The target is a predicted esterase of the alpha/beta hydrolase fold from Nocardia, and the sequence given here may be only one of its domains.

Target sequence: MQHTLAPVLVIVPGLGDHGDNHWHNQLAATIPGTRTVRRPSGDALLNRDAWVTALDNTLREIPHPVVLVAHSAGVLTTVHWACRPTRDIHAALLVTPPDFEHPLPDGYPSTDQLTAHGWNPIPGRQLGFPSILATSSNDPLATRRRVAGLAETWGSRLVDLGPVGHLDPTAGYGPWPRAQHLLDELTTTADK

Starting sequence of the binder, a minibinder of 63 residues: SSDDDKQIEAIMRFFANMYKGQGLEILEELDDGKAYILRRKDGIEFLLSAEDNDSINIEIIKQ

The two are predicted to dock like this:
Amino acid sequence: MQHTLAPVLVIVPGLGDHGDNHWHNQLAATIPGTRTVRRPSGDALLNRDAWVTALDNTLREIPHPVVLVAHSAGVLTTVHWACRPTRDIHAALLVTPPDFEHPLPDGYPSTDQLTAHGWNPIPGRQLGFPSILATSSNDPLATRRRVAGLAETWGSRLVDLGPVGHLDPTAGYGPWPRAQHLLDELTTTADK
Amino acid sequence: SSDDDKQIEAIMRFFANMYKGQGLEILEELDDGKAYILRRKDGIEFLLSAEDNDSINIEIIKQ
Repeated sequence: MQHTLAPVLVIVPGLGDHGDNHWHNQLAATIPGTRTVRRPSGDALLNRDAWVTALDNTLREIPHPVVLVAHSAGVLTTVHWACRPTRDIHAALLVTPPDFEHPLPDGYPSTDQLTAHGWNPIPGRQLGFPSILATSSNDPLATRRRVAGLAETWGSRLVDLGPVGHLDPTAGYGPWPRAQHLLDELTTTADK
Repeated sequence: SSDDDKQIEAIMRFFANMYKGQGLEILEELDDGKAYILRRKDGIEFLLSAEDNDSINIEIIKQ
């Protein structure tokens, strides 16, 4: 079976995921061939269709099996994309989705803004690929109960990470070596 | 141009406010709104900065 291709990782970042210190950017730098979905610029930053299009454009370029690694709003980008998929996905690691359907802390977009930009309603359908949904017990952007409900709806295996905040550099997660362990677990299951 | 500067300022204020919502303190606004110093509850400080609309960084500047 000389034509079995190794999966390519595709990073699906959140709205505020930037800088070399973010764990998924460090993961991308460590694993050759990893692709990162380009953040929409300017007025399109909040636009859900722009994010889904960016993901789809990246996916069209990859003739390998794809493993998605999504953080924050990137999880919601992934599930919106999955409503009308244009290719198979081998597996997805979905990390700390925000609950865009309920008020977020001051400084975040309002629920009305997020709805107007196409993020709501959050898709409530089973994903067509194996997935791990990793949740933080003290994420300011979503309750554990809410994320557990999303895992049930999406058919994801829920993993409780404990009190890791929103898993961004300001929470101390430049390096996050557990990401590789979850990816190994995910791809072992998906290889069946 | 002043339009580009206003767009950068608006984007940077958006991100600074998001970090404030995560519990960080905005200590200082710099460079006419193109940079911010943020402090986490344990005293670690970060520089949030932009070169243009698409080039945004966050880095530790005090531990």

The structures and effects described below are all computed predictions, judged at the binding interface, and none has been measured.

The first variant carries F to K at position 14, in the binder's first helix. In the starting design, F14 lies against L45, L46 and P109 of the target, a wholly nonpolar group. The expected effect of this mutation on affinity is strongly detrimental, and the starting design remains the parent sequence. The model gives no trustworthy placement for K14, so its new contacts cannot be read. A likely reason is that a charged lysine finds no suitable partner among these greasy side chains.

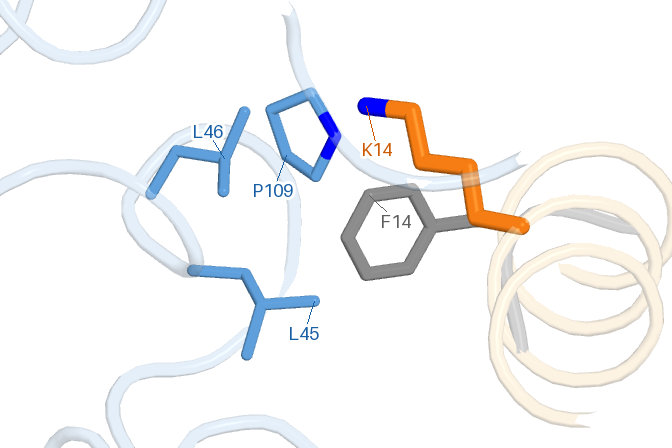
Close-up of F to K at position 14, laid onto the earlier design's pose, with the old side chain in gray, the new one in orange and target residues L45, L46 and P109 in blue. Throughout, dashed lines are the polar contacts of just the one model drawn; the text goes by what most predictions agree on, which may be fewer bonds.

The next variant combines two mutations, I to R at position 11 and I to M at position 58. I11, in the first helix, only grazes the target's G42. I58, in the fourth strand, rests against H18 and P169, and its backbone hydrogen-bonds to N21. The double change is predicted to hurt binding, and the parent sequence is kept. Neither new residue is placed reliably enough to describe its contacts. R11 may be repelled by the target's own arginines, R38 and R39, which lie close to G42 in sequence, but the pair was tested together and the loss cannot be assigned to either mutation.

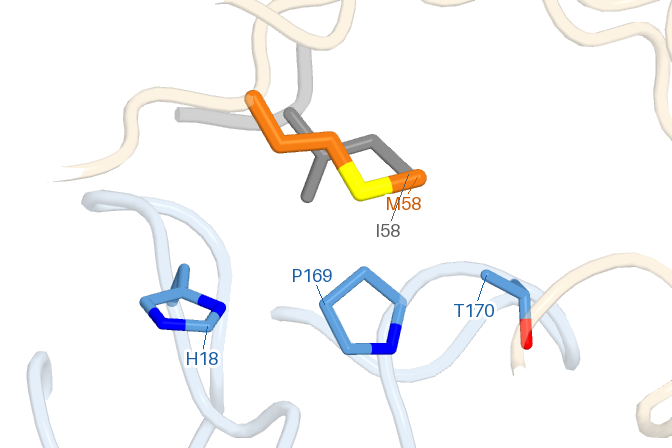
Close-up of I to M at position 58, with target residues H18, P169 and T170.

Q to H at position 22 follows, near the end of the first helix. Q22 hydrogen-bonds to the target's Y108 and T170 and also lies against Y108. The modeled complex suggests that this mutation greatly loosens binding relative to the parent sequence, which therefore stands. The position of H22 is too uncertain to interpret. Histidine is polar and could in principle still hydrogen-bond here, so the contacts leave the size of the loss unexplained.

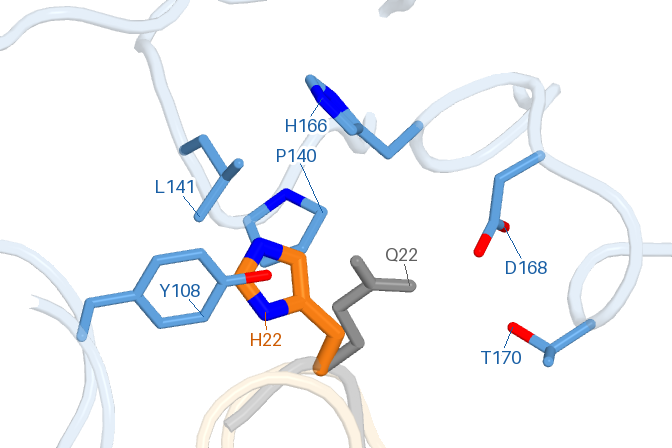
Close-up of Q to H at position 22, laid onto the earlier design's pose, with target residues Y108, P140, L141, H166, D168 and T170.

The same helix is altered again by M to V at position 18. M18 packs against the target's Y108, and its backbone hydrogen-bonds to the same residue. The M18V variant is predicted to be a much weaker binder than the parent sequence, which is not replaced. No dependable contacts can be assigned to V18. Valine is nonpolar like methionine but shorter, so it probably covers less of Y108.

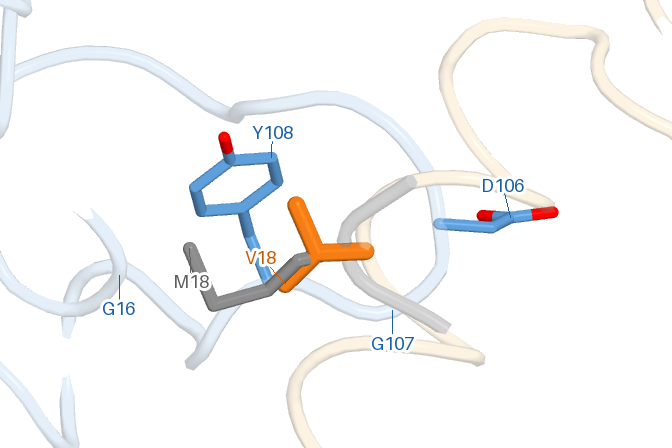
Close-up of M to V at position 18, with target residues G16, D106, G107 and Y108.

One position along, Y to D at position 19 replaces a large aromatic residue with a small acidic one. Y19 hydrogen-bonds to the target's H18 and packs against both H18 and T170. Relative to the parent sequence, the mutation is predicted to weaken the association with the target severely, and it is not carried forward. D19 has no settled position in the model. Aspartate lacks the broad aromatic surface of tyrosine, which plausibly accounts for the loss.

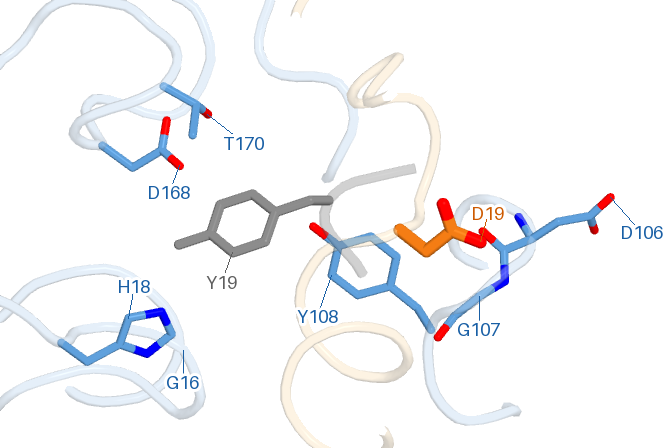
Close-up of Y to D at position 19, laid onto the earlier design's pose, with target residues G16, H18, D106, G107, Y108, D168 and T170.

The next variant moves to a loop, with D to N at position 54. D54 makes only glancing contact with R39 and S41 of the target. With this mutation applied, binding is presumably maintained at about the same level, and the parent sequence is retained. N54 makes the same slight contacts, while Y19 and I58 of the binder both lose their packing against H18. The mutation removes a negative charge, but in this pose that charge forms no salt bridge, which may be why little changes.

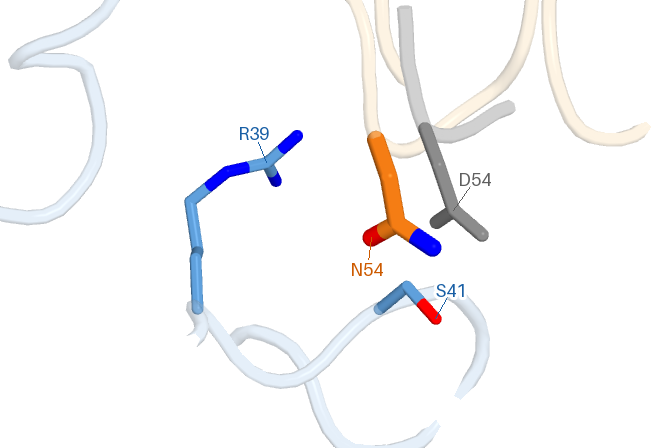
Close-up of D to N at position 54, with target residues R39 and S41.

L to R at position 48 changes the third strand, where L48 lies against the target's H18. The predicted effect on affinity is strongly detrimental, and the parent sequence is unchanged. R48 cannot be placed with confidence. The likely problem is that a long, charged side chain replaces a compact, greasy one.

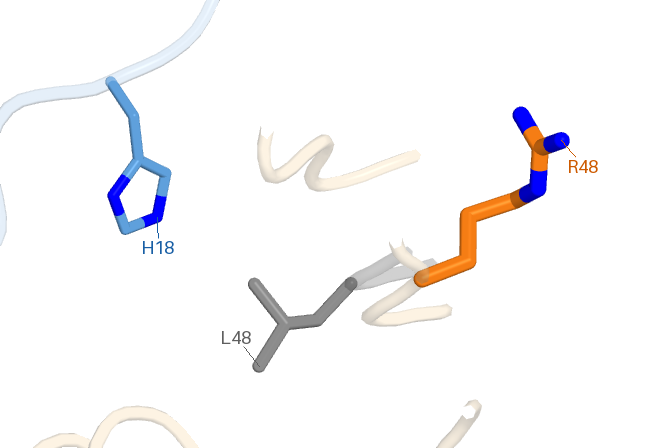
Close-up of L to R at position 48, laid onto the earlier design's pose, with target residue H18.

Another pair follows, R to K at position 40 in the second strand and I to Y at position 60 in the fourth. The side chain of R40 hydrogen-bonds to the backbone of the target's T170, whereas I60 has no lasting contact with the target. Together the two changes are predicted to hurt binding badly, and neither is kept. Both new residues lack a reliable pose. Lysine preserves the positive charge of arginine but offers fewer ways to hydrogen-bond, which may contribute, although Y60 could equally be responsible.

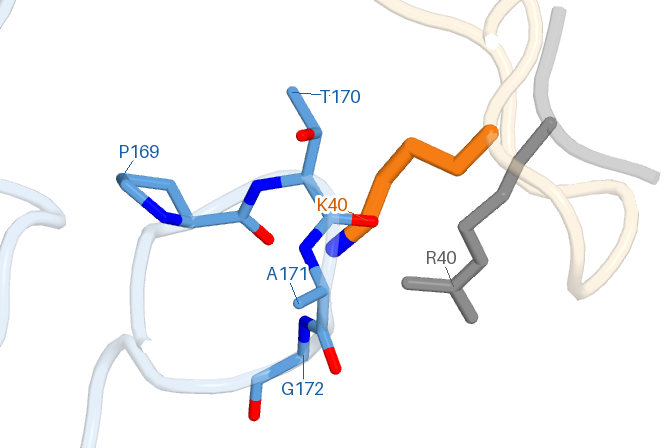
Close-up of R to K at position 40, laid onto the earlier design's pose, with target residues P169, T170, A171 and G172.

Position 11 is now revisited with I to D. The residue being replaced is still I11, which does little more than graze G42. The modeled complex suggests that this mutation tightens binding to the target by a large margin, and the I11D variant becomes the new parent sequence. The side chain of D11 hydrogen-bonds to the backbone of G42, and Q7 of the binder now packs against G42 as well, while Y19 gives up its packing against H18. The gain probably comes from putting a polar, acidic group where isoleucine had almost nothing to touch.

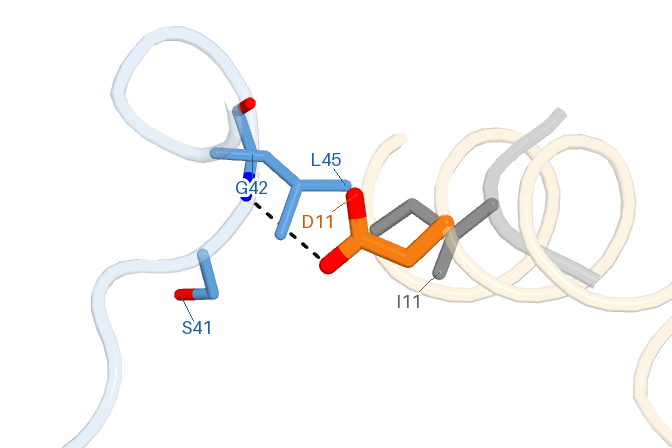
Close-up of I to D at position 11, with target residues S41, G42 and L45.

Q to H at position 22 is then tried again, this time in the sequence that carries D11. Q22 still hydrogen-bonds to Y108 and T170 and packs against Y108. In this background the variant is predicted to be a stronger binder than the parent sequence, and it takes that place. H22 hydrogen-bonds to the target's Y108 and D168 and packs against Y108 and H166, and the binder's M18 gains contact with G16. Histidine's polar, aromatic ring suits such neighbors, but this does not explain why the same mutation fared so poorly in the starting design.

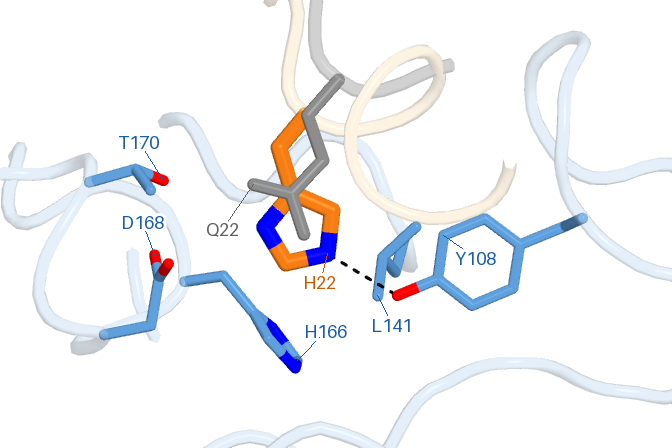
Close-up of Q to H at position 22 in the sequence carrying D11, with target residues Y108, L141, H166, D168 and T170.

N to S at position 17 is a small change within the first helix. N17 makes only light contact with the target's D106 and G107. Relative to the parent sequence, the mutation is not predicted to alter the association appreciably, and N17 stays. The side chain of S17 hydrogen-bonds to the backbone of G107 and packs against that residue. Elsewhere, F14 reaches L15, I56 forms a backbone hydrogen bond with G19 and I58 touches T170, but H22 loses its hydrogen bond to D168. These gains and the loss may roughly cancel.

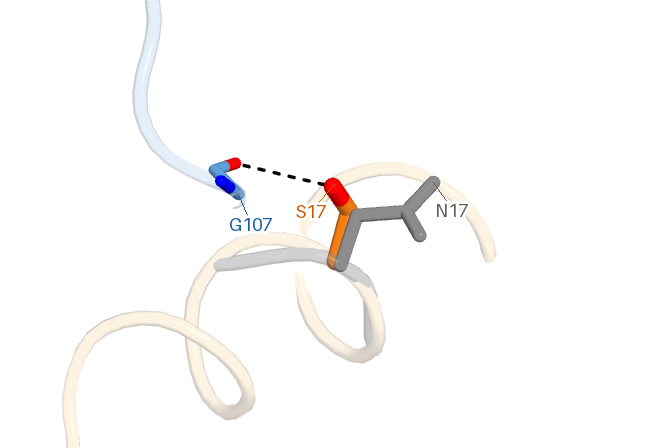
Close-up of N to S at position 17, with target residue G107.

The following variant joins Q to I at position 7 with F to L at position 14, both in the first helix. Q7 packs against G42, and F14 still covers L45, L46 and P109. With both mutations applied, binding is presumably enhanced, and the double variant becomes the parent sequence. I7 now merely brushes G42, while L14 keeps all three of the phenylalanine's contacts. D11 gains a salt bridge with R39 and packs against L45. F15 exchanges L15 for R39, M18 loses G16, and Y19 loses a hydrogen bond to the backbone of G16. Leucine is nonpolar, so it plausibly suits the greasy patch, but the improvement belongs to the pair.

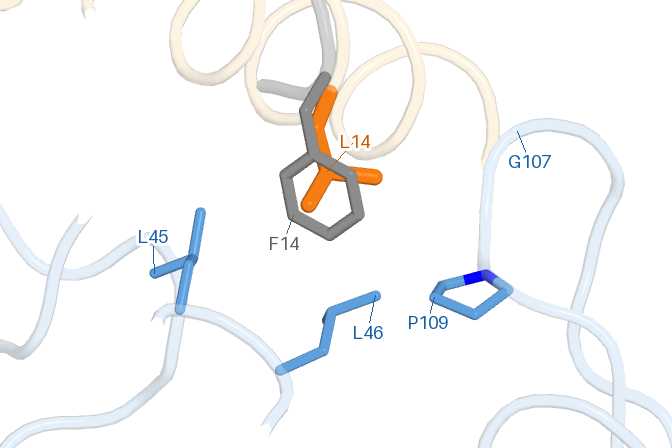
Close-up of F to L at position 14, with target residues L45, L46, G107 and P109.

M to L at position 18 returns to a residue that now packs against L15 and Y108 of the target. No appreciable effect on affinity is expected, and the parent sequence keeps its methionine. L18 touches the same two residues. K20 gains a salt bridge with D106, H22 packs against L141 and N53 hydrogen-bonds to R39, whereas L14 loses P109. The similar size and greasiness of leucine and methionine probably explain why the local contacts survive.

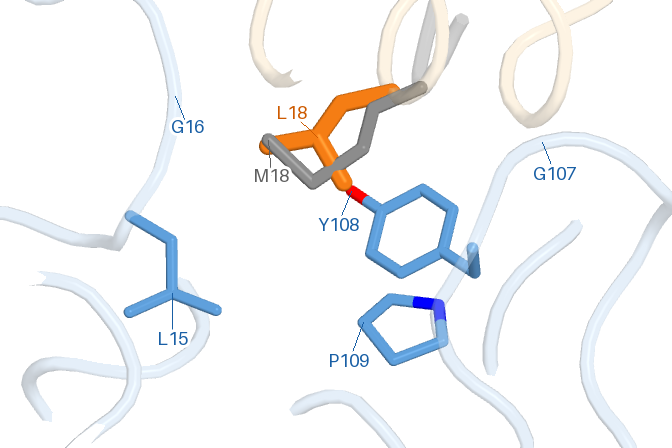
Close-up of M to L at position 18, with target residues L15, G16, G107, Y108 and P109.

Two helix residues change together in the next variant, D to A at position 11 and F to H at position 15. D11 holds a salt bridge with R39, hydrogen-bonds to the backbone of G42 and packs against L45. F15 lies against G16, H18, R39 and L45. The double change is predicted to hurt binding severely, so both original residues remain. A11 has no steady contact with the target, and H15 hydrogen-bonds to the backbone of L15 but packs only against H18. L48 also loses H18, N53 loses its backbone hydrogen bond to R39, and D54 trades a salt bridge with R38 for a hydrogen bond to S41. Alanine cannot replace aspartate's charge, and histidine is less greasy than phenylalanine; their shares of the loss cannot be separated.

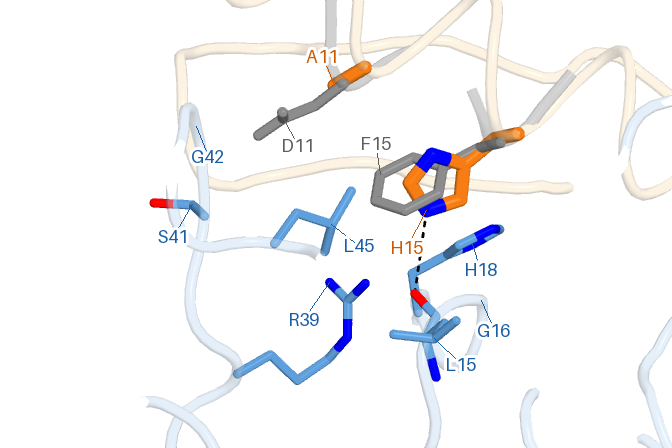
Close-up of D to A at position 11 and F to H at position 15, with target residues L15, G16, H18, R39, S41, G42 and L45.

G to E at position 21 places a large acidic side chain where the helix had none. The backbone of G21 hydrogen-bonds with the backbone of the target's D106. The modeled complex suggests that the mutation greatly loosens binding compared with the parent sequence, which is left as it was. E21 has no credible placement. Its added bulk, and its negative charge near D106, are the likely obstacles.

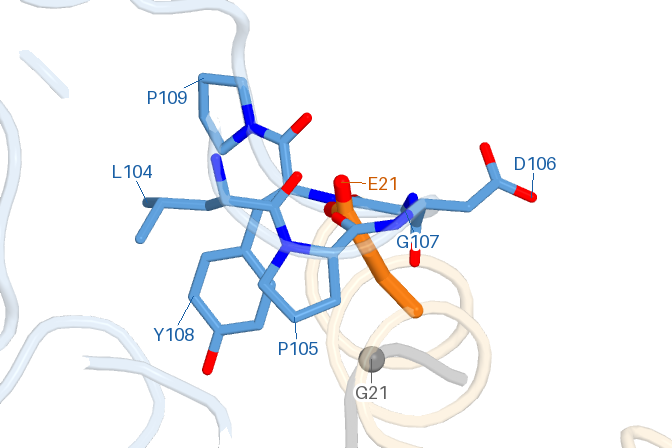
Close-up of G to E at position 21, laid onto the earlier design's pose, with target residues L104, P105, D106, G107, Y108 and P109.

The best design overall is therefore the parent sequence carrying I7, D11, L14 and H22, which is predicted to bind far better than the starting design.

Final sequence of the binder: SSDDDKIIEADMRLFANMYKGHGLEILEELDDGKAYILRRKDGIEFLLSAEDNDSINIEIIKQ

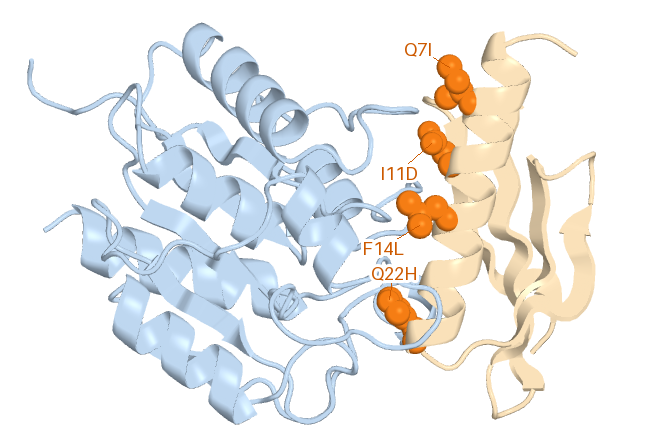
The whole final complex, with the target in pale blue, the binder in pale orange and the side chains that differ from the start shown as orange spheres.

For this target, the predictions favor a binder whose first helix carries most of the interface. Position 14 calls for a nonpolar side chain against L45, L46 and P109; phenylalanine and leucine both fit, and lysine does not. Position 18 favors a longer nonpolar residue, methionine or leucine, over valine. Position 11 favors aspartate, which can reach the backbone of G42 and pair with R39. Arginine and alanine fared badly there, though each was tested alongside another mutation. An aromatic residue is preferred to aspartate at position 19, glycine to glutamate at position 21, and leucine to arginine at position 48. Histidine at position 22 is favorable only in the company of D11, so it is best judged in context. Keeping F15, R40 and I58 is the cautious choice, since each was changed only as part of a pair that did worse. Positions 17 and 54 tolerate the small changes tried. What to avoid, above all, is placing charge against the greasy patch or bulk where the helix backbone meets D106.